Biochemist: The target is the uncharacterized Bacillus anthracis protein pXO2-32, possibly just one domain of it: CGGSSVPYKKDDTYKDSKDNFITITAENEWRVKGSQNSEANYKVESTEYKGDSHSVVAISVKEKINGSDPLLVVNDYHYYILSPRENGFSLTPIGTSHPNSAQWKEFQEGFKGANDKEEFLKKEVANVNKQNIFKKTN

The starting design is a nanobody: QVQLVESGGGLVQAGGSLRLSCAASGFTFSDYNTAWFRRAPGKEREFVAAIYRIGDSTFYTDSVKGRFTISRDHAKNTVSLQMNSLRPEDTAVYYCATKLFFLKDYYWGQGTRVTVSA

Predicted complex (target, then binder):
């Protein structure tokens, strides 16, 4: 309780439909290998915005390992709703992580006012046209 | 619906200036990292300049440093590239690109043509 853990086992590997690979390297750390040989380590930290099974995580770039992506910047971060799925999980962007954005403030107020936090998060996930769905490979 | 639209390209003599603009719909530039790339005839697309959401820091490829300036206008939701002291080798189609999700490829505009005559 109160830790920054995510519910996934160290060394488990996941893949999405665009051949982005996630390896769980520690309780709050992912190694991500994307298309075009880009590779980086990310911190994945819990937030106070949690339901029973859905939760908001902050995903930040810890270090770049490989690739020449000029828009991947160490310490850059965004919030996602992490959703369990039958053989994996999905990530749903919240639109923006900027502290002063109207979108982030609206999310925070909506969550604070919701009677059922889990249903609020599920509705937010349902509002997104497309999620990144990751399926376990090992 | 994410859309990027570049404008401001044209024909200019060497030594001249142009200002390119990239307008966004479906997202806010201030929340994401944005770059300009260019593609010269027969060549691969290459990085030109970037503006980052944290700190509004910028980064330039060596060949344009000191001549090009990338900037962002929050009120208009645009990113601009001021190109000064233009050279024939700057002739290219210029593209605006934004990374909206850390796992996805960039979203790209359609490009705007810049021709610099000797």
């Amino acid at each position: 309780c109160g830790g920054s853990s995510v519910p996934y086992k160290k060394d488990d590997t996941y893949k999405d439909s665009k051949d982005n690979f996630i390896t769980i390297t520690a309780e709050n750390e992912w190694r991500v290998k994307g298309s075009q040989n880009s590779e980086a380590n990310y911190k994945v930290e819990s937030t106070e915005y949690k339901g029973d099974s859905h939760s908001v995580v902050a995903i930040s770039v810890k270090e770049k390992i490989n690739g020449s992506d000029p828009l991947l910047v160490v310490n850059d971060y965004h919030y996602y709703i992490l959703s369990p799925r039958e053989n994996g999980f999905s990530l749903t962007p919240i639109g923006t992580s900027h502290p002063n954005s109207a979108q982030w403030k609206e999310f925070q107020e909506g969550f604070k006012g919701a009677n059922d936090k889990e249903e609020f998060l599920k509705k937010e996930v349902a509002n997104v046209n497309k999620q990144n769905i990751f399926k376990k490979t090992n | 619906q994410v859309q990027l639209v570049e404008s401001g390209g044209g024909l200019v003599q060497a030594g001249g200036s142009l200002r390119l603009s990239c307008a966004a719909s479906g997202f806010t530039f201030s929340d994401y990292n944005t770059a300009w790339f260019r593609r010269a005839p027969g060549k691969e697309r290459e990085f030109v300049a970037a503006i980052y959401r944290i700190g509004d820091s910028t980064f330039y490829t060596d060949s344009v440093k000191g001549r090009f300036t990338i900037s962002r206008d929050h009120a208009k939701n645009t990113v601009s590239l001021q190109m000064n002291s233009l050279r024939p080798e700057d002739t290219a189609v210029y593209y605006c690109a934004t990374k909206l999700f850390f796992l996805k490829d960039y979203y790209w505009g359609q490009g705007t043509r810049v021709t610099v005559s000797a």

How does it sit?

Structural biologist: Every structure and binding verdict here is computed, not measured. Numbering runs sequentially along each chain, without an antibody scheme. The binder's CDR3 sets F101, F102 and L103 against largely hydrophobic strands, including target V32, Y42, I59 and Y80. Binder N33, Y52, K99 and Y106 surround the target's L71 loop, while R53 pairs with target D76.

Biochemist: The first candidate is F101->R + F102->W + Y106->V. Both phenylalanines touch target Y80 and L91, and Y106 hydrogen-bonds to target D69. Is it an improvement?

Structural biologist: No, a predicted regression. W102 keeps the old contacts, but R101 leaves target L91 and V106 loses D69. A charge may suit those hydrophobic strands poorly.

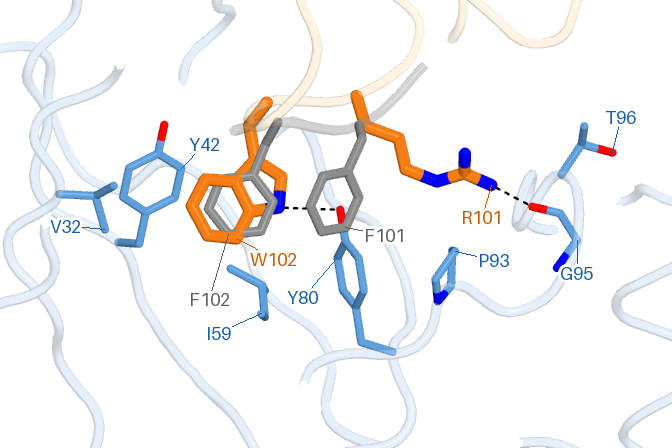
F102->W and F101->R near target Y42, Y80 and P93, with old side chains gray, new ones orange and target residues blue. The close-ups each come from a single predicted structure, whose polar contacts are dashed; only those that persist from model to model count as bonds in the text.

Biochemist: In CDR1, Y32 rests on target H78 and T34 grazes L71. Does Y32->H + T34->S help or harm?

Structural biologist: Neither, in the prediction. H32 moves to target T96, and new contacts from binder D31 to target H98 may compensate.

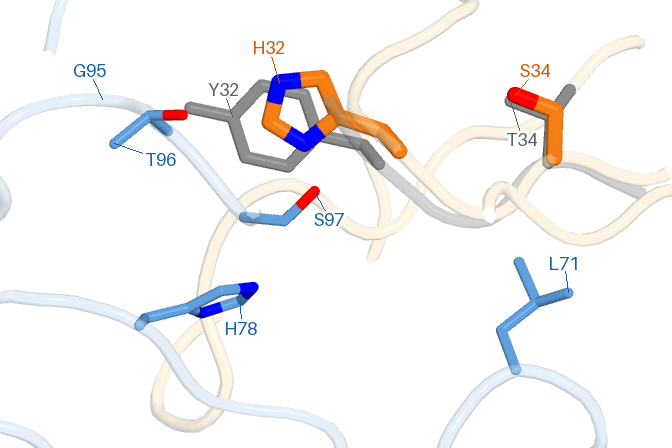
Y32->H and T34->S near target L71, H78 and T96.

Biochemist: F101 touches target Y80, L91 and N132, while K104 only brushes N132. Is F101->H + K104->R better, worse or the same?

Structural biologist: Predicted binding is about the same. H101 shifts to target P93 and R104 stays peripheral, so phenylalanine seems dispensable at 101.

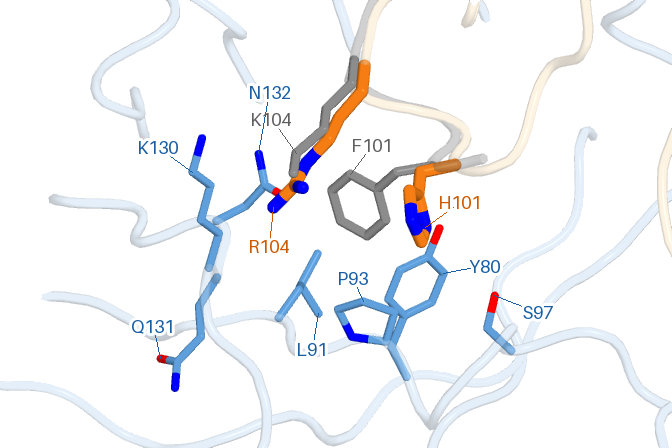
F101->H and K104->R near target Y80, P93 and N132.

Biochemist: Should I expect a boost from T34->W + R53->L + K99->M? T34 hardly reaches the target, while R53 in CDR2 and K99 in CDR3 form salt bridges to its D76 and D69.

Structural biologist: No, expect a large decline. No reliable pose emerges, so contacts cannot explain it. Removing both charges or crowding position 34 could be responsible.

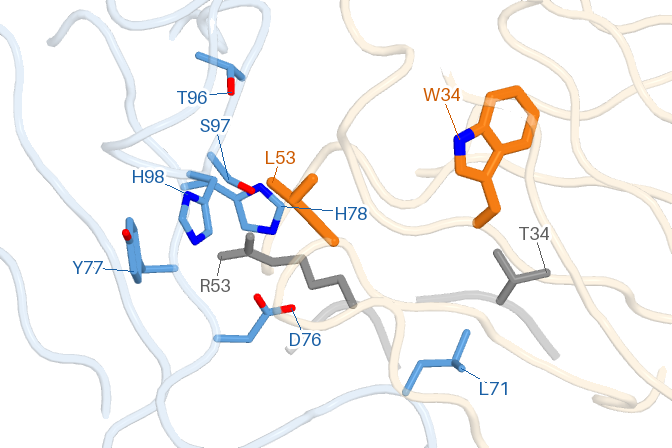
R53->L and T34->W with target L71, D76 and Y77.

Biochemist: With N33->I + L103->F, is predicted binding weaker or stronger? N33 in CDR1 hydrogen-bonds to target D76 and the L71 backbone; L103 touches target N20, V32 and F134.

Structural biologist: Far weaker, by prediction. F103 keeps similar packing, but isoleucine cannot make those hydrogen bonds, and binder R53 loses its salt bridge. Leaving target D76 without those partners may be the cost.

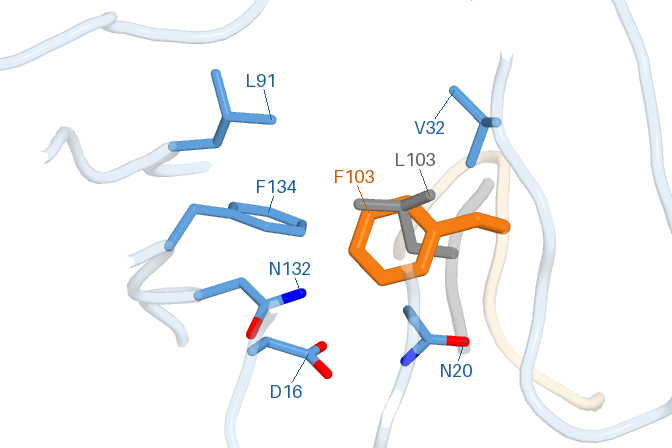
L103->F near target N20, V32 and F134.

Biochemist: Is Y52->T + F101->I + F102->E an improvement? Y52 in CDR2 bonds to the target's P70 backbone and touches L71 and V73; the phenylalanines cover the strands.

Structural biologist: No, a modelled regression. T52 keeps only target V73, I101 makes little contact, and E102 loses the hydrophobic packing, probably because a carboxylate is costly to bury.

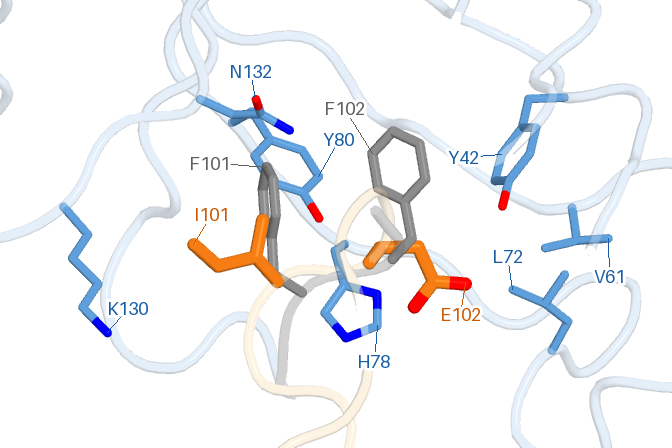
F102->E and F101->I near target Y42, Y80 and N132.

Biochemist: Y52->I + A97->I replaces that same tyrosine and a CDR3 alanine skimming target L71. Help or harm?

Structural biologist: It harms predicted binding. I52 keeps only target V73, and I97 adds little. Both replacements at 52 lose P70 and L71, suggesting that tyrosine's reach and hydroxyl matter.

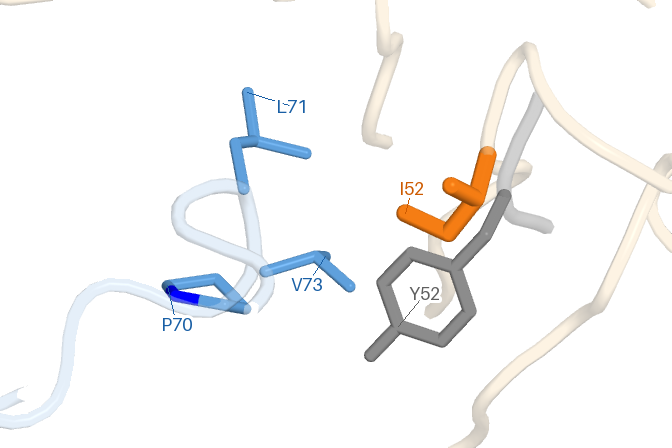
Y52->I beside target P70, L71 and V73.

Biochemist: Is T34->S + Y106->T better, worse or the same? T34 is marginal, but Y106 lies against target D69 and L71.

Structural biologist: About the same, as computed. T106 gives up most of that contact, so either the ring is expendable or new CDR1 contacts with target T96 and H98 offset it.

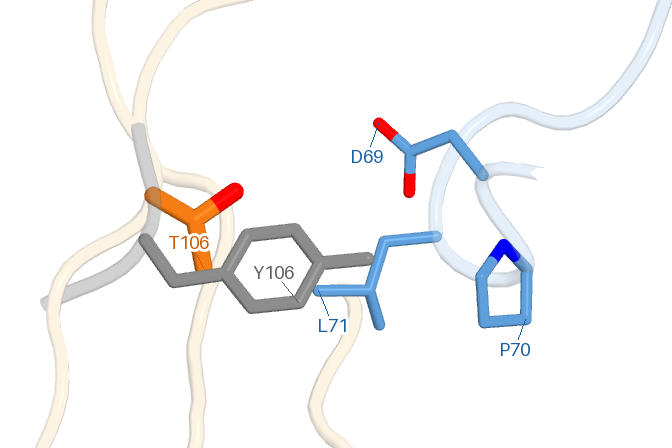
Y106->T beside target D69, P70 and L71.

Biochemist: T34->S + D105->G + Y106->T also replaces CDR3's D105, which hydrogen-bonds to target S35. Should I expect a boost?

Structural biologist: No, expect a decline. That bond disappears and the pose shifts. Only D105->G separates this from the previous candidate, so the aspartate may anchor the loop, or glycine may loosen it.

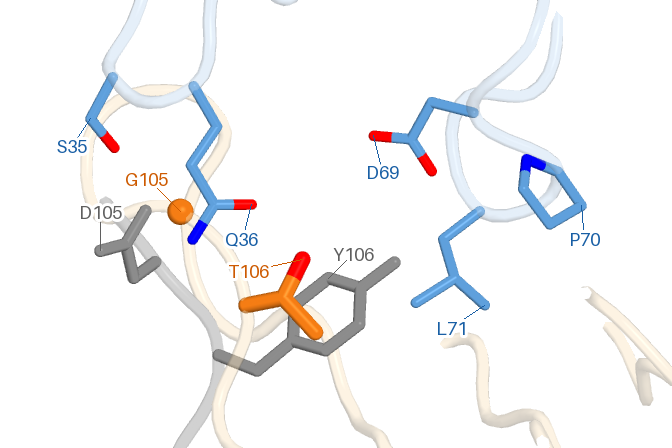
Y106->T and D105->G near target S35, D69 and L71.

Biochemist: R53->K + K99->W changes the partners of target D76 and D69. Is it expected to be weaker or stronger?

Structural biologist: Roughly equal in the prediction, but in a different pose. K53 reaches target K130 and W99 touches L71, so this says little about tolerance in the original arrangement.

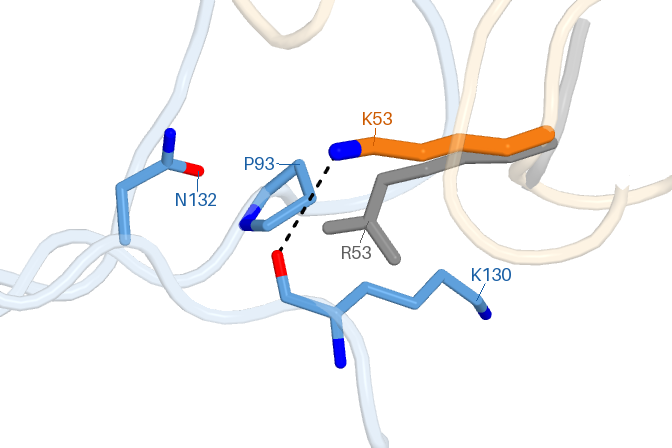
R53->K near target P93, K130 and N132, with the old binder laid onto the new pose.

Biochemist: Is T34->N + F102->I an improvement? T34 grazes target L71, and F102 sits on Y42, I59, Y80 and L91.

Structural biologist: Yes, a predicted improvement, and it becomes the working design. I102 leaves target L91 but adds V61, D76, Y77 and H78, and its backbone hydrogen-bonds to Y42 and Y80. The smaller, branched side chain may let the loop settle closer. N34 remains marginal, though neither swap is isolated.

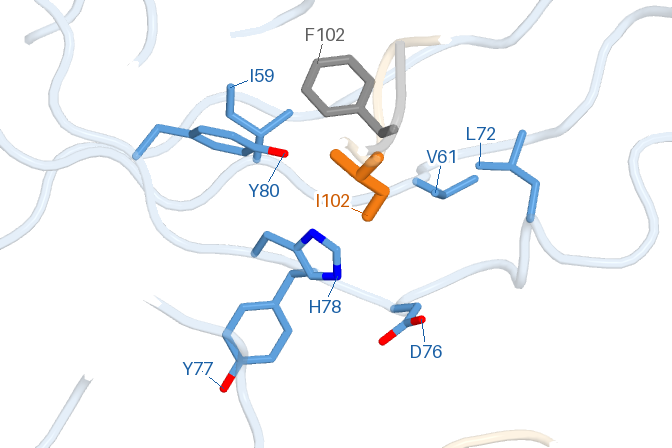
F102->I among target I59, V61, H78 and Y80.

Biochemist: L103 now touches target W30, Y42 and I59, and R53 still pairs with D76. Does R53->K + L103->I help or harm?

Structural biologist: Neither, as modelled, so it is not kept. K53 holds target D76 and adds S97, while I103 touches Y42 and F134. Conserving charge and hydrophobicity probably makes an even trade.

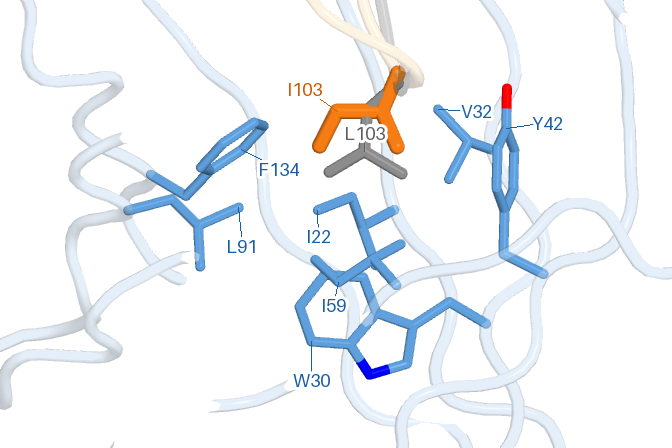
L103->I among target W30, Y42 and F134.

Biochemist: D105->Q + Y106->W replaces the hydrogen-bond partners of target S35 and D69. Is it better than the working design, worse or the same?

Structural biologist: Worse, by prediction. Q105 turns to target K18 and N132, and W106 covers the L71 loop without bonding to D69. Losing S35 again fits an anchoring role for binder D105.

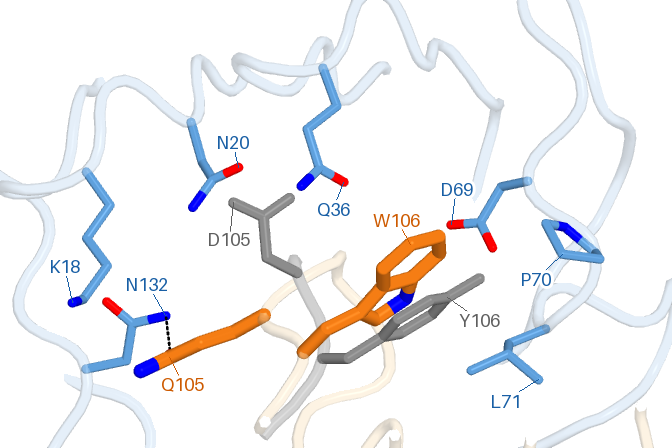
Y106->W and D105->Q near target K18, D69 and N132.

Biochemist: Is A97->F + K99->H expected to boost binding? A97 skims target L71, and K99 pairs with D69.

Structural biologist: No, expect a decline. F97 reaches target L71, but H99 offers D69 only a hydrogen bond. The pose shifts and binder I102 loses target I59 and V61, so the added bulk may unseat CDR3.

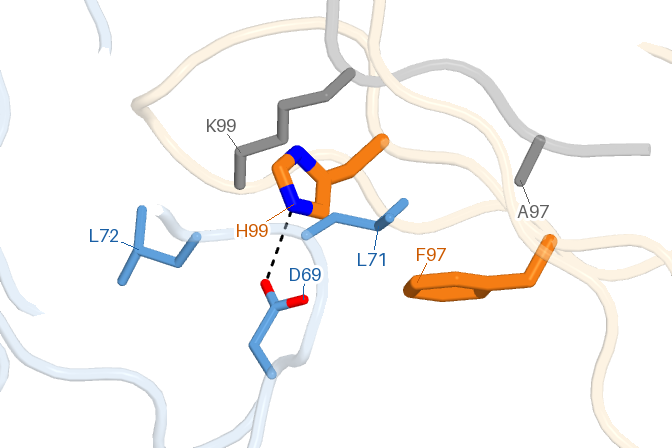
K99->H and A97->F near target D69, L71 and L72.

Biochemist: Would D31->L + R53->K make modelled binding weaker or stronger? D31 in CDR1 touches target T96 and S101; R53 holds D76 and the Y77 backbone.

Structural biologist: Slightly stronger in the prediction, and both swaps carry forward. L31 keeps its backbone bond to target T96 and leans on H98. K53 bonds to S97 and touches D76 without a salt bridge. Leucine's packing may supply the small gain.

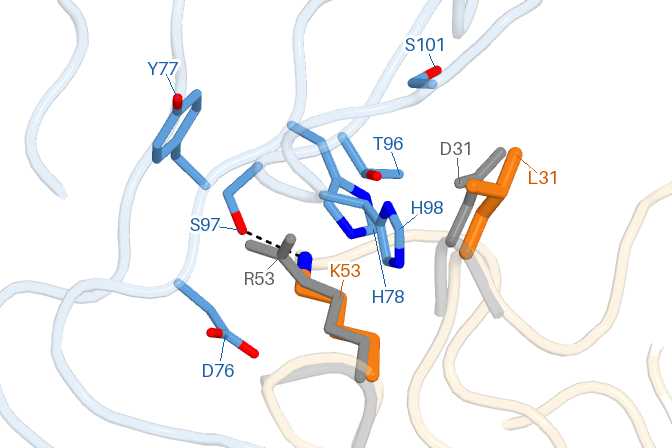
R53->K and D31->L near target D76, S97 and H98.

Biochemist: Is S30->Y + F101->N + L103->I an improvement? S30 in CDR1 brushes target H98, F101 touches Y80, P93 and N132, and L103 meets W30, V32, Y42 and I59.

Structural biologist: Yes, a slight predicted one, giving a new working design. Y30 rests on target H98, N101 hydrogen-bonds to Y80, and I103 touches V32, Y42 and F134. Binder K53 also forms the salt bridge to target D76. Any of these could contribute.

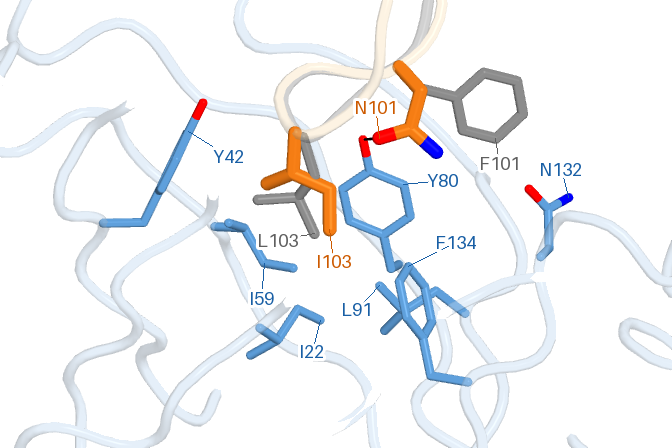
L103->I and F101->N near target Y42, Y80 and F134.

Biochemist: Does Y30->A + Y32->N + A50->W help or harm? Y30 covers target H98, Y32 touches H78 and T96, and A50 in CDR2 grazes L71.

Structural biologist: It harms modelled binding. A30 nearly lets go, N32 bonds to target S97, and W50 reaches P70 and V73 while binder Y52 loses its bond to P70. Lost aromatic packing and crowding are both plausible causes.

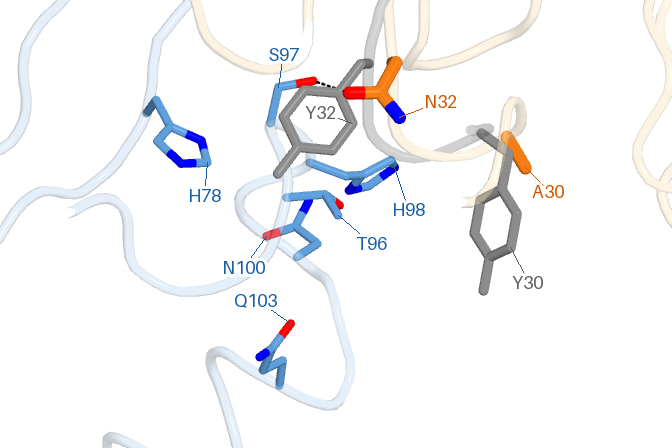
Y32->N and Y30->A near target H78, S97 and H98.

Biochemist: Which design is best overall?

Structural biologist: The one carrying S30->Y + D31->L + T34->N + R53->K + F101->N + F102->I + L103->I. It is predicted to bind far better than the start, with a confidently modelled interface: QVQLVESGGGLVQAGGSLRLSCAASGFTFYLYNNAWFRRAPGKEREFVAAIYKIGDSTFYTDSVKGRFTISRDHAKNTVSLQMNSLRPEDTAVYYCATKLNIIKDYYWGQGTRVTVSA

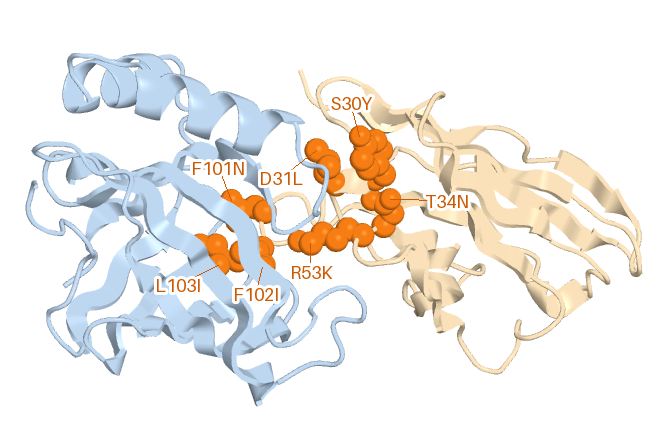
The final complex, with the target pale blue, the binder pale orange and side chains that differ from the start as orange spheres.

Biochemist: So what does this target want from a binder?

Structural biologist: Swaps come in groups, so individual roles are inferred. The predictions favor branched hydrophobic residues at binder 102 and 103 against the strands around target Y42, with room for a neutral polar residue at 101. Around the target's L71 loop and its acidic D69 and D76, they favor keeping binder N33 and Y52, with positive charges at 53 and 99. They also favor binder D105 for target S35 and, modestly, packing from 30 and 31 onto target H98.

They disfavor combinations that put charge at binder 101 or 102, enlarge 50 or 97, or remove the hydrogen bonds made by 33, 52 or 105.